Designing a Nanobody Against a Clostridium Conserved Domain Protein

Our target is a conserved domain protein from Clostridium, or possibly one domain of it. The site spans helices, strands and loops, mixing hydrophobic side chains with polar and charged ones.

Target sequence: MAKQFVEGNKYVFSAKKFKNQCRKDGISIKSITWYKSIDGRLVKTKDEFSGVCDGLYIDRSWCKCIENNQVRL

Starting nanobody: QVQLQESGGGLVQPGGSLRLSCAASGFTSSNSVDSWVRQAPGKGLEVVSDIFAFEGNTYYADSVRGRFTISRDNAKNTLYLQMNSLKPEDTAVYYCAKMSFSRYSPLKFYRGPGTQVTVSS

Modelled complex:
Amino acid sequence: MAKQFVEGNKYVFSAKKFKNQCRKDGISIKSITWYKSIDGRLVKTKDEFSGVCDGLYIDRSWCKCIENNQVRL
Amino acid sequence: QVQLQESGGGLVQPGGSLRLSCAASGFTSSNSVDSWVRQAPGKGLEVVSDIFAFEGNTYYADSVRGRFTISRDNAKNTLYLQMNSLKPEDTAVYYCAKMSFSRYSPLKFYRGPGTQVTVSS
């Protein structure tokens, strides 16, 4: 079930989640390291399925929620 | 179907320079990370440099920082690696790679067949 970005919440890029998702999708990451360079950086939410981290559009499944603000009015 | 083809490798003396090119053909998402990856004899893969699609942010391995420059010509759909102050330790097969995705497609990874760079007296 695909997670969505929630307005008002804060998210960061997670190298661990990215690697886990690649493993689930059967994608080899032996030839890439860029995801390590942006680990922990803040994600700017664009819509419920897209965010931007360091000038790259990234998937919600690669992100960790670090501040849940859903109790907002 | 994306096809990547490197060129520009060869034999060069220490201290010399080479420019590698990687021509891409076929459809790709504009959201991508382009990379140069190398494999020295008897060693594993080392990512040399990355360039991000939209803002052109670049990353370099510590072993090449200050000597190598990654760039991309979007009009020609071509990735470059300018290699200056070459050392024997830079001897490797150099591959270009592209990782791309869209909201409607799974993440895709492509790599070319590689080009040999040899730095030797």

Landmarks on the target include F18, W34 and I38 in helices, L56 and Y57 in strands, and I32, D54 and W62 in loops. Numbering is sequential along each chain and follows no antibody scheme. Every structure and outcome here is computed, with no binding experiment behind it. Each trial mutates the template, meaning the best binder so far, and is judged against it.

Problem: Binder F101, in the CDR3 loop, rests on target W62. Should we worry that F101I might wreck binding?

Solution: No, it is predicted to enhance it. I101 keeps W62 and reaches target L56, so the smaller, branched side chain may fit better. Elsewhere, binder F54 gains a backbone hydrogen bond to target G55, while binder N57 loses one to the target D54 side chain. F101I enters the template.

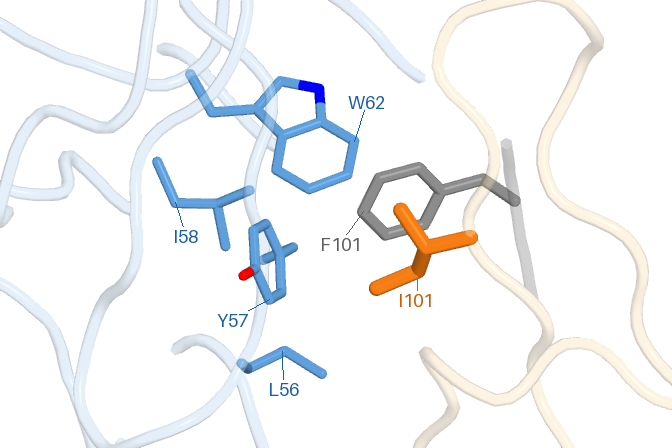
F101I beside target L56 and W62, with the old side chain gray, the new one orange and target residues blue. Each close-up shows one of several predicted models, with close polar atoms joined by dashes; some don't hold up in repeat predictions, and the text doesn't count them.

Problem: Binder F52, in CDR2, lies against target W34, I38, D54 and L56. In CDR3, R103 touches target F49 and P106 grazes target I27. Would you rate F52L/R103L/P106I positive, negative or null for affinity?

Solution: Negative, most likely, with a large predicted loss. The variant cannot be placed reliably on the target. Losing the well-surrounded F52 ring is a plausible cause, though we cannot separate the mutations.

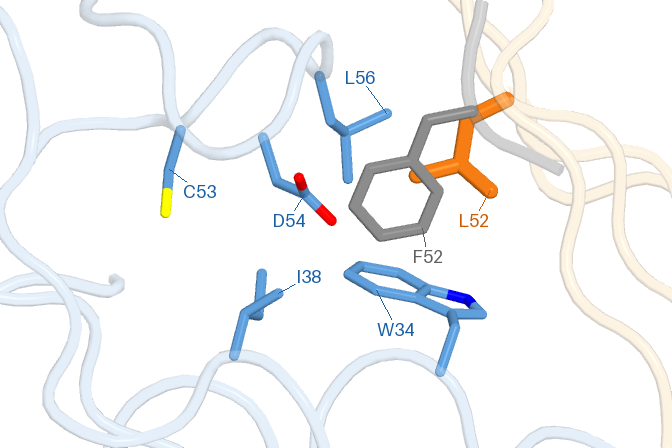
F52L among target W34, I38, D54 and L56.

Problem: Binder F52 sits on the target's W34 patch, F54 in CDR2 meets target G55 and Y57, and F109 in CDR3 touches target I32. What is the effect of F52Y/F54Y/F109W on binding?

Solution: Negative, and strongly so in the prediction. No dependable complex emerges. All three positions stay aromatic but grow, so at least one may lack room.

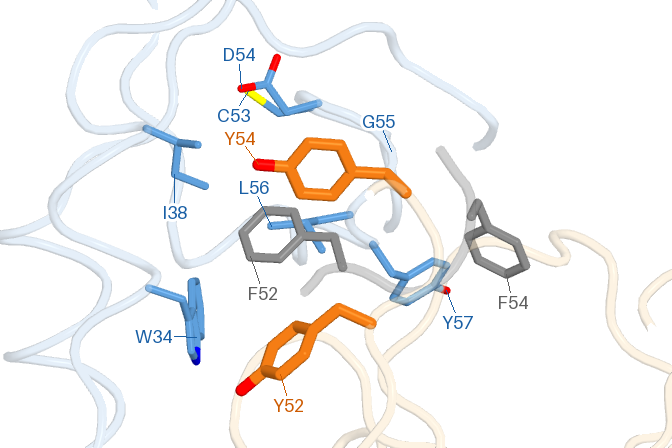
F52Y and F54Y near target W34, I38, G55 and Y57.

Problem: In CDR2, D50 touches target W34 and N57 hydrogen-bonds to the backbone of target D54. Binder I101 contacts target L56 and W62. Is D50N/N57D/I101Y a stronger binder than the template?

Solution: No, it is predicted to be far weaker, and its placement is uncertain. The new aspartate might repel target D54, or tyrosine might crowd position 101.

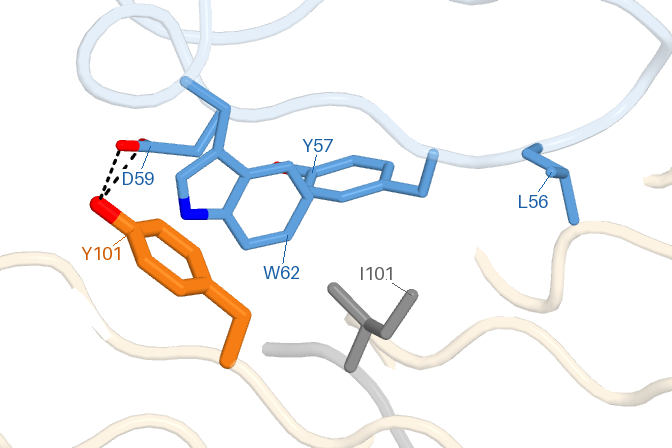
I101Y beside target L56, Y57, D59 and W62.

Problem: Binder F54 lies on target G55 and Y57, M99 in CDR3 on target I32 and W34, and binder R103 on target F49. What is your verdict on F54Q/M99A/R103M: a help, a hindrance or neither?

Solution: A severe hindrance, by prediction. We have no trustworthy contacts to inspect, but F54Q and M99A both remove hydrophobic surface the interface may need.

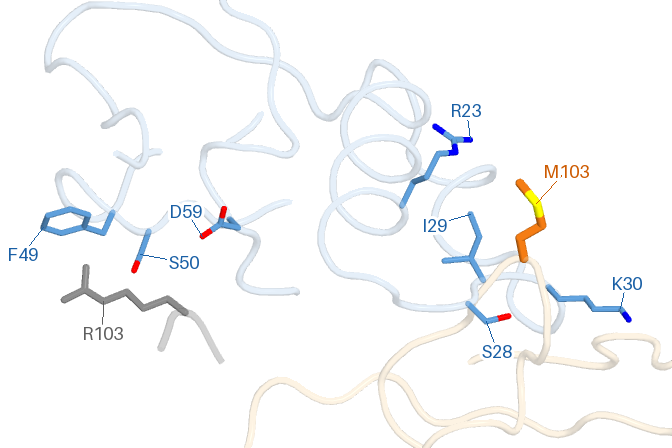
R103M overlaid on the template's pose, near target F49, S50 and D59.

Problem: S32, in CDR1, brushes target L56, and binder D50 lies against target W34. Is there reason to fear that S32I/D50I spoils binding?

Solution: Yes, binding is predicted to worsen greatly, with no clear bound arrangement. Perhaps isoleucine is too bulky for one of these positions, even beside hydrophobic partners.

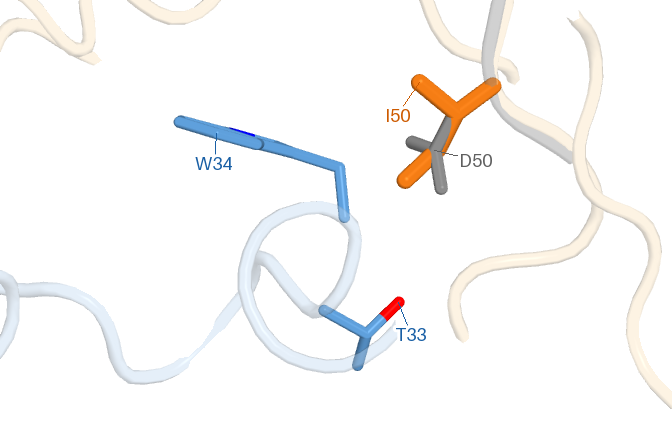
D50I overlaid on the template's pose, beside target T33 and W34.

Problem: E55, in CDR2, leans on target G55. Is E55S positive, negative or null for affinity?

Solution: Negative, the prediction says. S55 keeps that contact and hydrogen-bonds to the backbone of target D54, whose side chain regains its bond with binder N57. However, binder F54 loses its backbone bond to target G55. These contacts do not readily explain the decline.

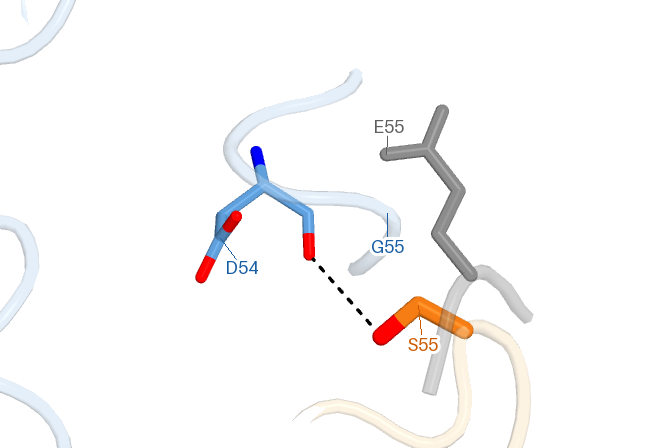
E55S beside target D54 and G55.

Problem: Y59, in CDR2, touches target S37 and hydrogen-bonds to target D54, while Y104, in CDR3, has no steady partner. What verdict describes the effect of Y59Q/Y104R?

Solution: Positive, as computed. Q59 hydrogen-bonds to target S37, and R104 makes no lasting contact. Packing also shifts, with binder M99 gaining target F18 and I27, and binder F52 losing target L56. This trial alone cannot apportion credit, and both mutations join the template.

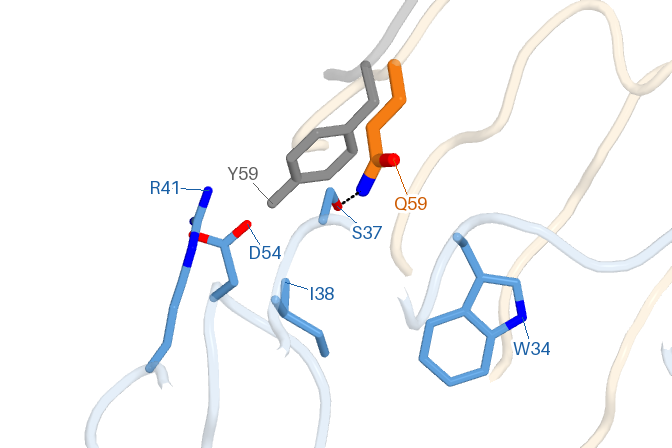
Y59Q near target S37, R41 and D54.

Problem: V33, in CDR1, contacts target W34 and L56, binder D50 also meets W34, and binder I101 meets target L56 and W62. Does V33Y/D50L/I101F bind more strongly than the template?

Solution: No, it is expected to bind much more weakly. No convincing complex forms, possibly because the larger side chains overfill the space around these target residues.

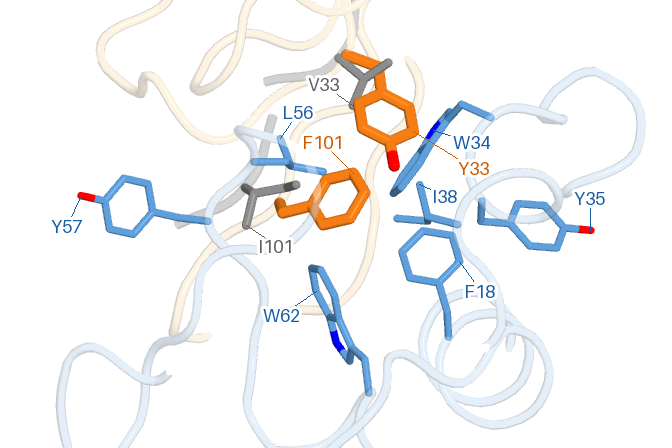
V33Y and I101F overlaid on the template's pose, near target W34, L56 and W62.

Problem: Binder F52 now covers target W34, I38 and D54, and binder I101 still touches target L56 and W62. Is F52K/I101V a help, a hindrance or neither?

Solution: A major predicted hindrance, leaving the binding geometry unresolved. Burying lysine's charge on a largely hydrophobic patch is probably costly, and the shorter valine may contribute.

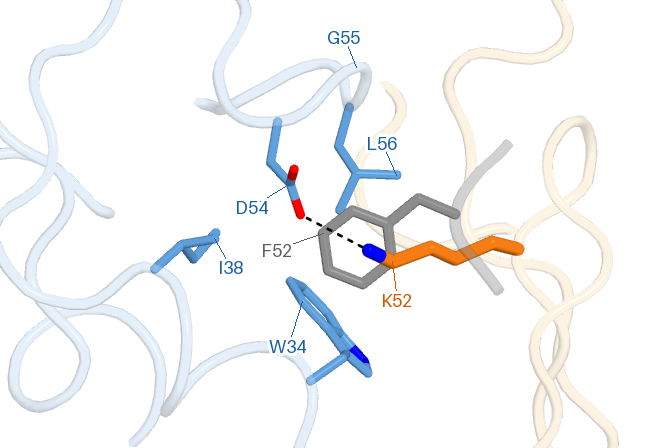
F52K among target W34, I38, D54 and L56.

Problem: Binder Q59 hydrogen-bonds to target S37, and binder M99 nestles against target F18, I27 and W34. Should Q59N/M99G worry us?

Solution: Yes, predicted binding falls sharply, and the variant has no reliable placement. Glycine removes methionine's packing and may loosen the loop, while asparagine may fall short of target S37.

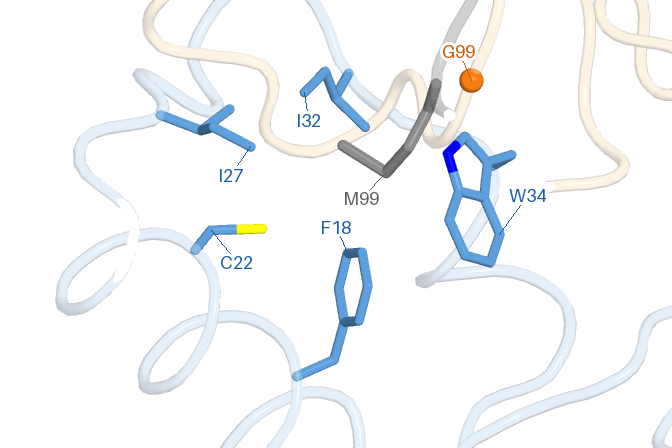
M99G overlaid on the template's pose, near target F18, I27 and W34.

Problem: Binder N57 currently hydrogen-bonds to both the backbone and the side chain of target D54. How do you rate N57T: positive, negative or null?

Solution: Negative, by a wide computed margin. The new contacts are uncertain, but threonine probably cannot reproduce asparagine's hold on D54, which may matter especially while binder Q59 offers that residue no bond.

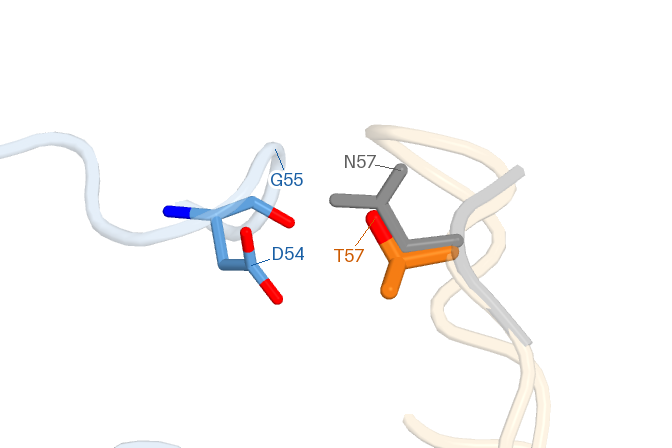
N57T overlaid on the template's pose, beside target D54 and G55.

Problem: Binder Q59 has its hydrogen bond to target S37. What does Q59Y do for binding?

Solution: Positive is the prediction. Y59 again rests on S37 and bonds to target D54, and binder F52 recovers target L56. Tyrosine seems to bridge this spot better, which suggests that Y104R drives the earlier paired gain. The template takes Y59 and keeps R104.

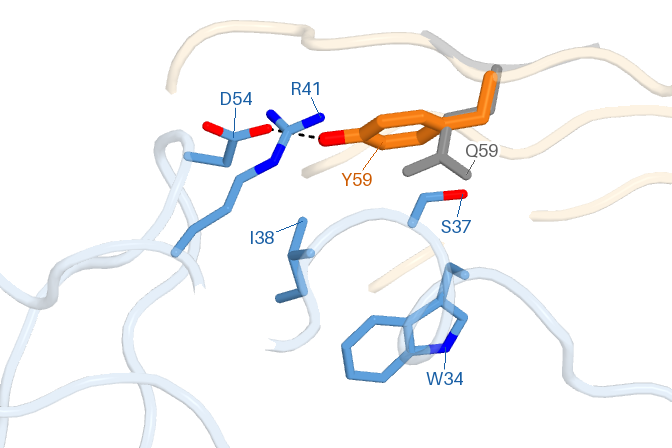
Q59Y near target S37, R41 and D54.

Problem: Binder F54 lies against target Y57. Is the F54V variant a stronger binder than the template?

Solution: Yes, it is modelled as stronger. V54 only skims target G55 and Y57, while binder R103 gains a hydrogen bond to target S50. The smaller residue may let the binder settle differently, though its own contacts do not explain the gain. F54V is carried forward.

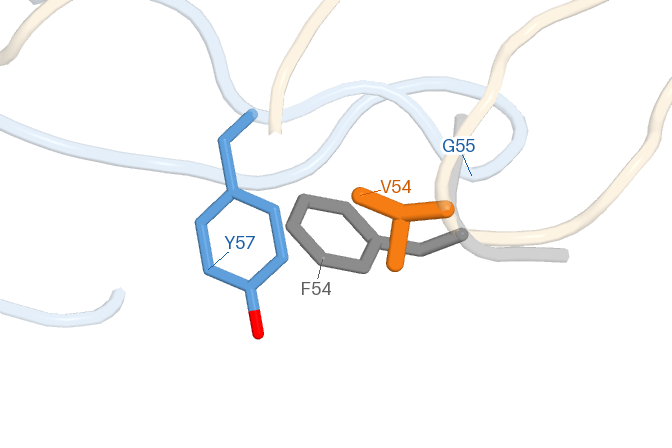
F54V beside target G55 and Y57.

Problem: Binder N57 bonds to the backbone of target D54, while binder Y59 bonds to its side chain and touches target S37. Your verdict on N57H/Y59F: help, hindrance or neither?

Solution: A large hindrance, as predicted. H57 bonds to both parts of D54, but F59 keeps only the S37 contact, and binder R103 loses its bond to target S50. The missing tyrosine hydroxyl may matter, or histidine may fit awkwardly.

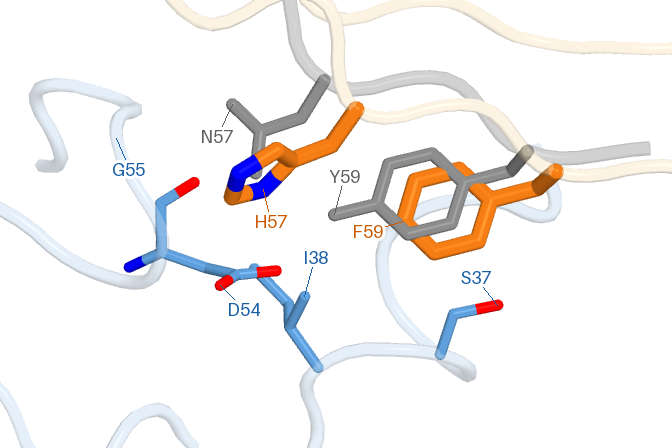
N57H and Y59F near target S37, I38, D54 and G55.

Problem: With Y59 in the template, binder N57 bonds only to the backbone of target D54. Should we be concerned about N57T in this setting?

Solution: Yes, binding is predicted to worsen, though less drastically than before. T57 preserves the backbone bond, and binder R103 picks up target F49. Y59 may cushion the change by holding D54, but the contacts leave the remaining loss unexplained.

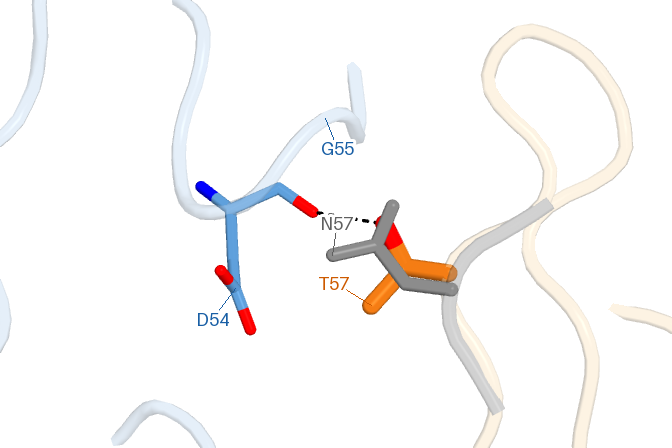
N57T beside target D54 and G55.

Problem: In CDR3, I101 touches target L56 and W62, and S102 has no steady partner. Binder L107 contacts target F18, C22, D25 and W62, with a backbone hydrogen bond to D25. Is I101F/S102G/L107M positive, negative or null?

Solution: Negative, most likely, going by the prediction. Yet F101 adds target F18 and W34, and M107 adds target Q21 and I27. Binder R103 loses its bond to target S50. Crowding, or extra flexibility from glycine, might outweigh the broader packing.

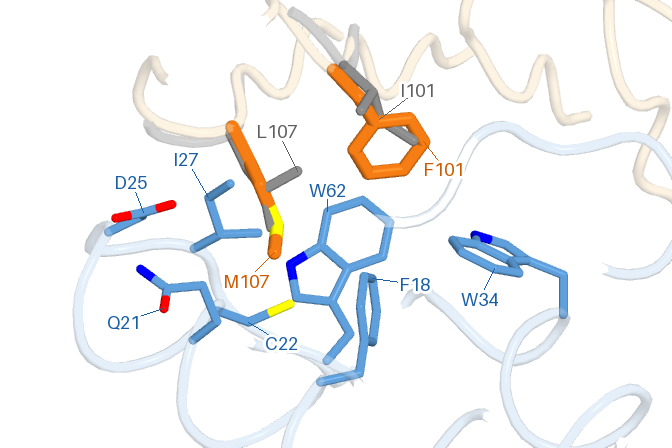
I101F and L107M among target F18, Q21, I27, W34 and W62.

Problem: N31, in CDR1, touches target Y57 and bonds to its backbone. Binder F52 covers the target's W34 patch, and binder R103 has a salt bridge to target D47 and a hydrogen bond to target S50. What is the effect of N31I/F52L/R103I?

Solution: Negative, with a steep computed drop and no credible complex. Isoleucine side chains cannot make those polar bonds, and leucine probably covers the patch less fully.

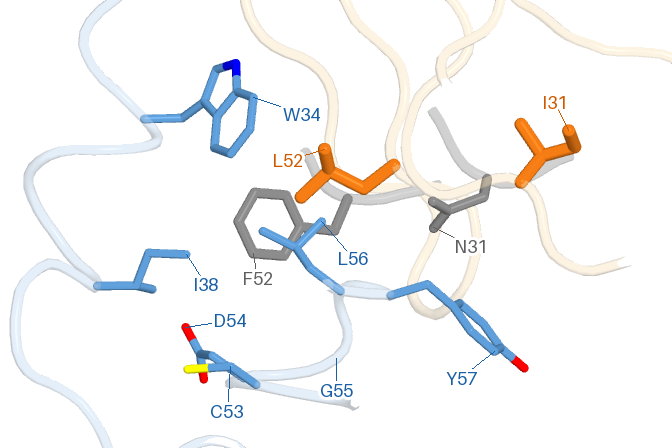
N31I and F52L near target W34, I38, L56 and Y57.

Problem: Binder V54 grazes target G55 and Y57, binder N57 bonds to the backbone of target D54, and binder F109 rests on target I27 and I32. Is V54L/N57T/F109Y stronger than the template?

Solution: Yes, it is predicted to be stronger. L54 settles against Y57, T57 keeps the backbone bond, and Y109 retains its packing while hydrogen-bonding to target S31. Since N57T alone is unfavorable, the gain probably comes from one or both of its companions. All three are kept.

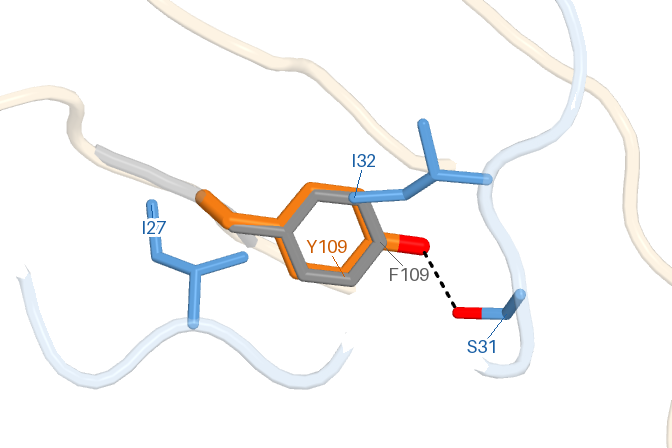
F109Y beside target I27, S31 and I32.

The best design overall carries F54L/N57T/F101I/Y104R/F109Y relative to the start. It is predicted to bind far better, with a confidently modelled interface in which binder R104 now touches target F49.

Final nanobody: QVQLQESGGGLVQPGGSLRLSCAASGFTSSNSVDSWVRQAPGKGLEVVSDIFALEGTTYYADSVRGRFTISRDNAKNTLYLQMNSLKPEDTAVYYCAKMSISRRSPLKYYRGPGTQVTVSS

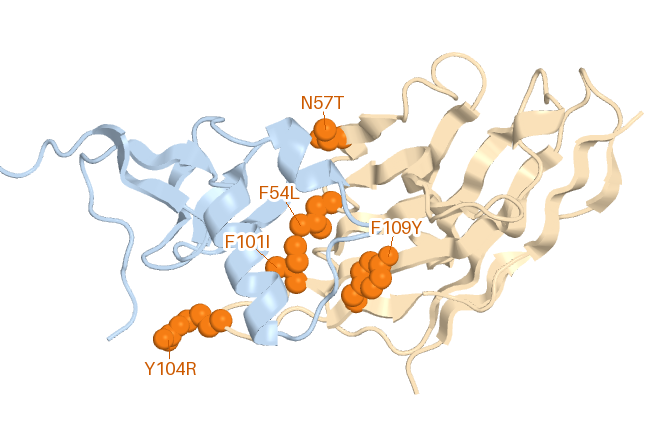
The final complex, with the target pale blue, the binder pale orange and side chains that differ from the start as orange spheres.

So what does this target want? The predictions favor a hydrophobic center of well-sized side chains: binder V33 and F52 against target W34 and L56, binder M99 and L107 around target F18, and isoleucine rather than a ring at binder 101, against target L56 and W62. Leucine at binder 54 and tyrosine at 109 are favored in combination.

Around that center, they favor well-placed polar groups. Binder Y59 and a small hydrogen-bonding residue at 57 hold target D54, with asparagine preferred to threonine when compared alone. Binder N31 meets the backbone of target Y57, binder R103 pairs with target D47, glutamate beats serine at binder 55, and arginine appears useful at 104.

The predictions disfavor variants that replace binder F52, shrink M99, enlarge V33, put hydrophobic bulk at D50 or remove the charge of R103, although each of those warnings rests on mutations made in groups.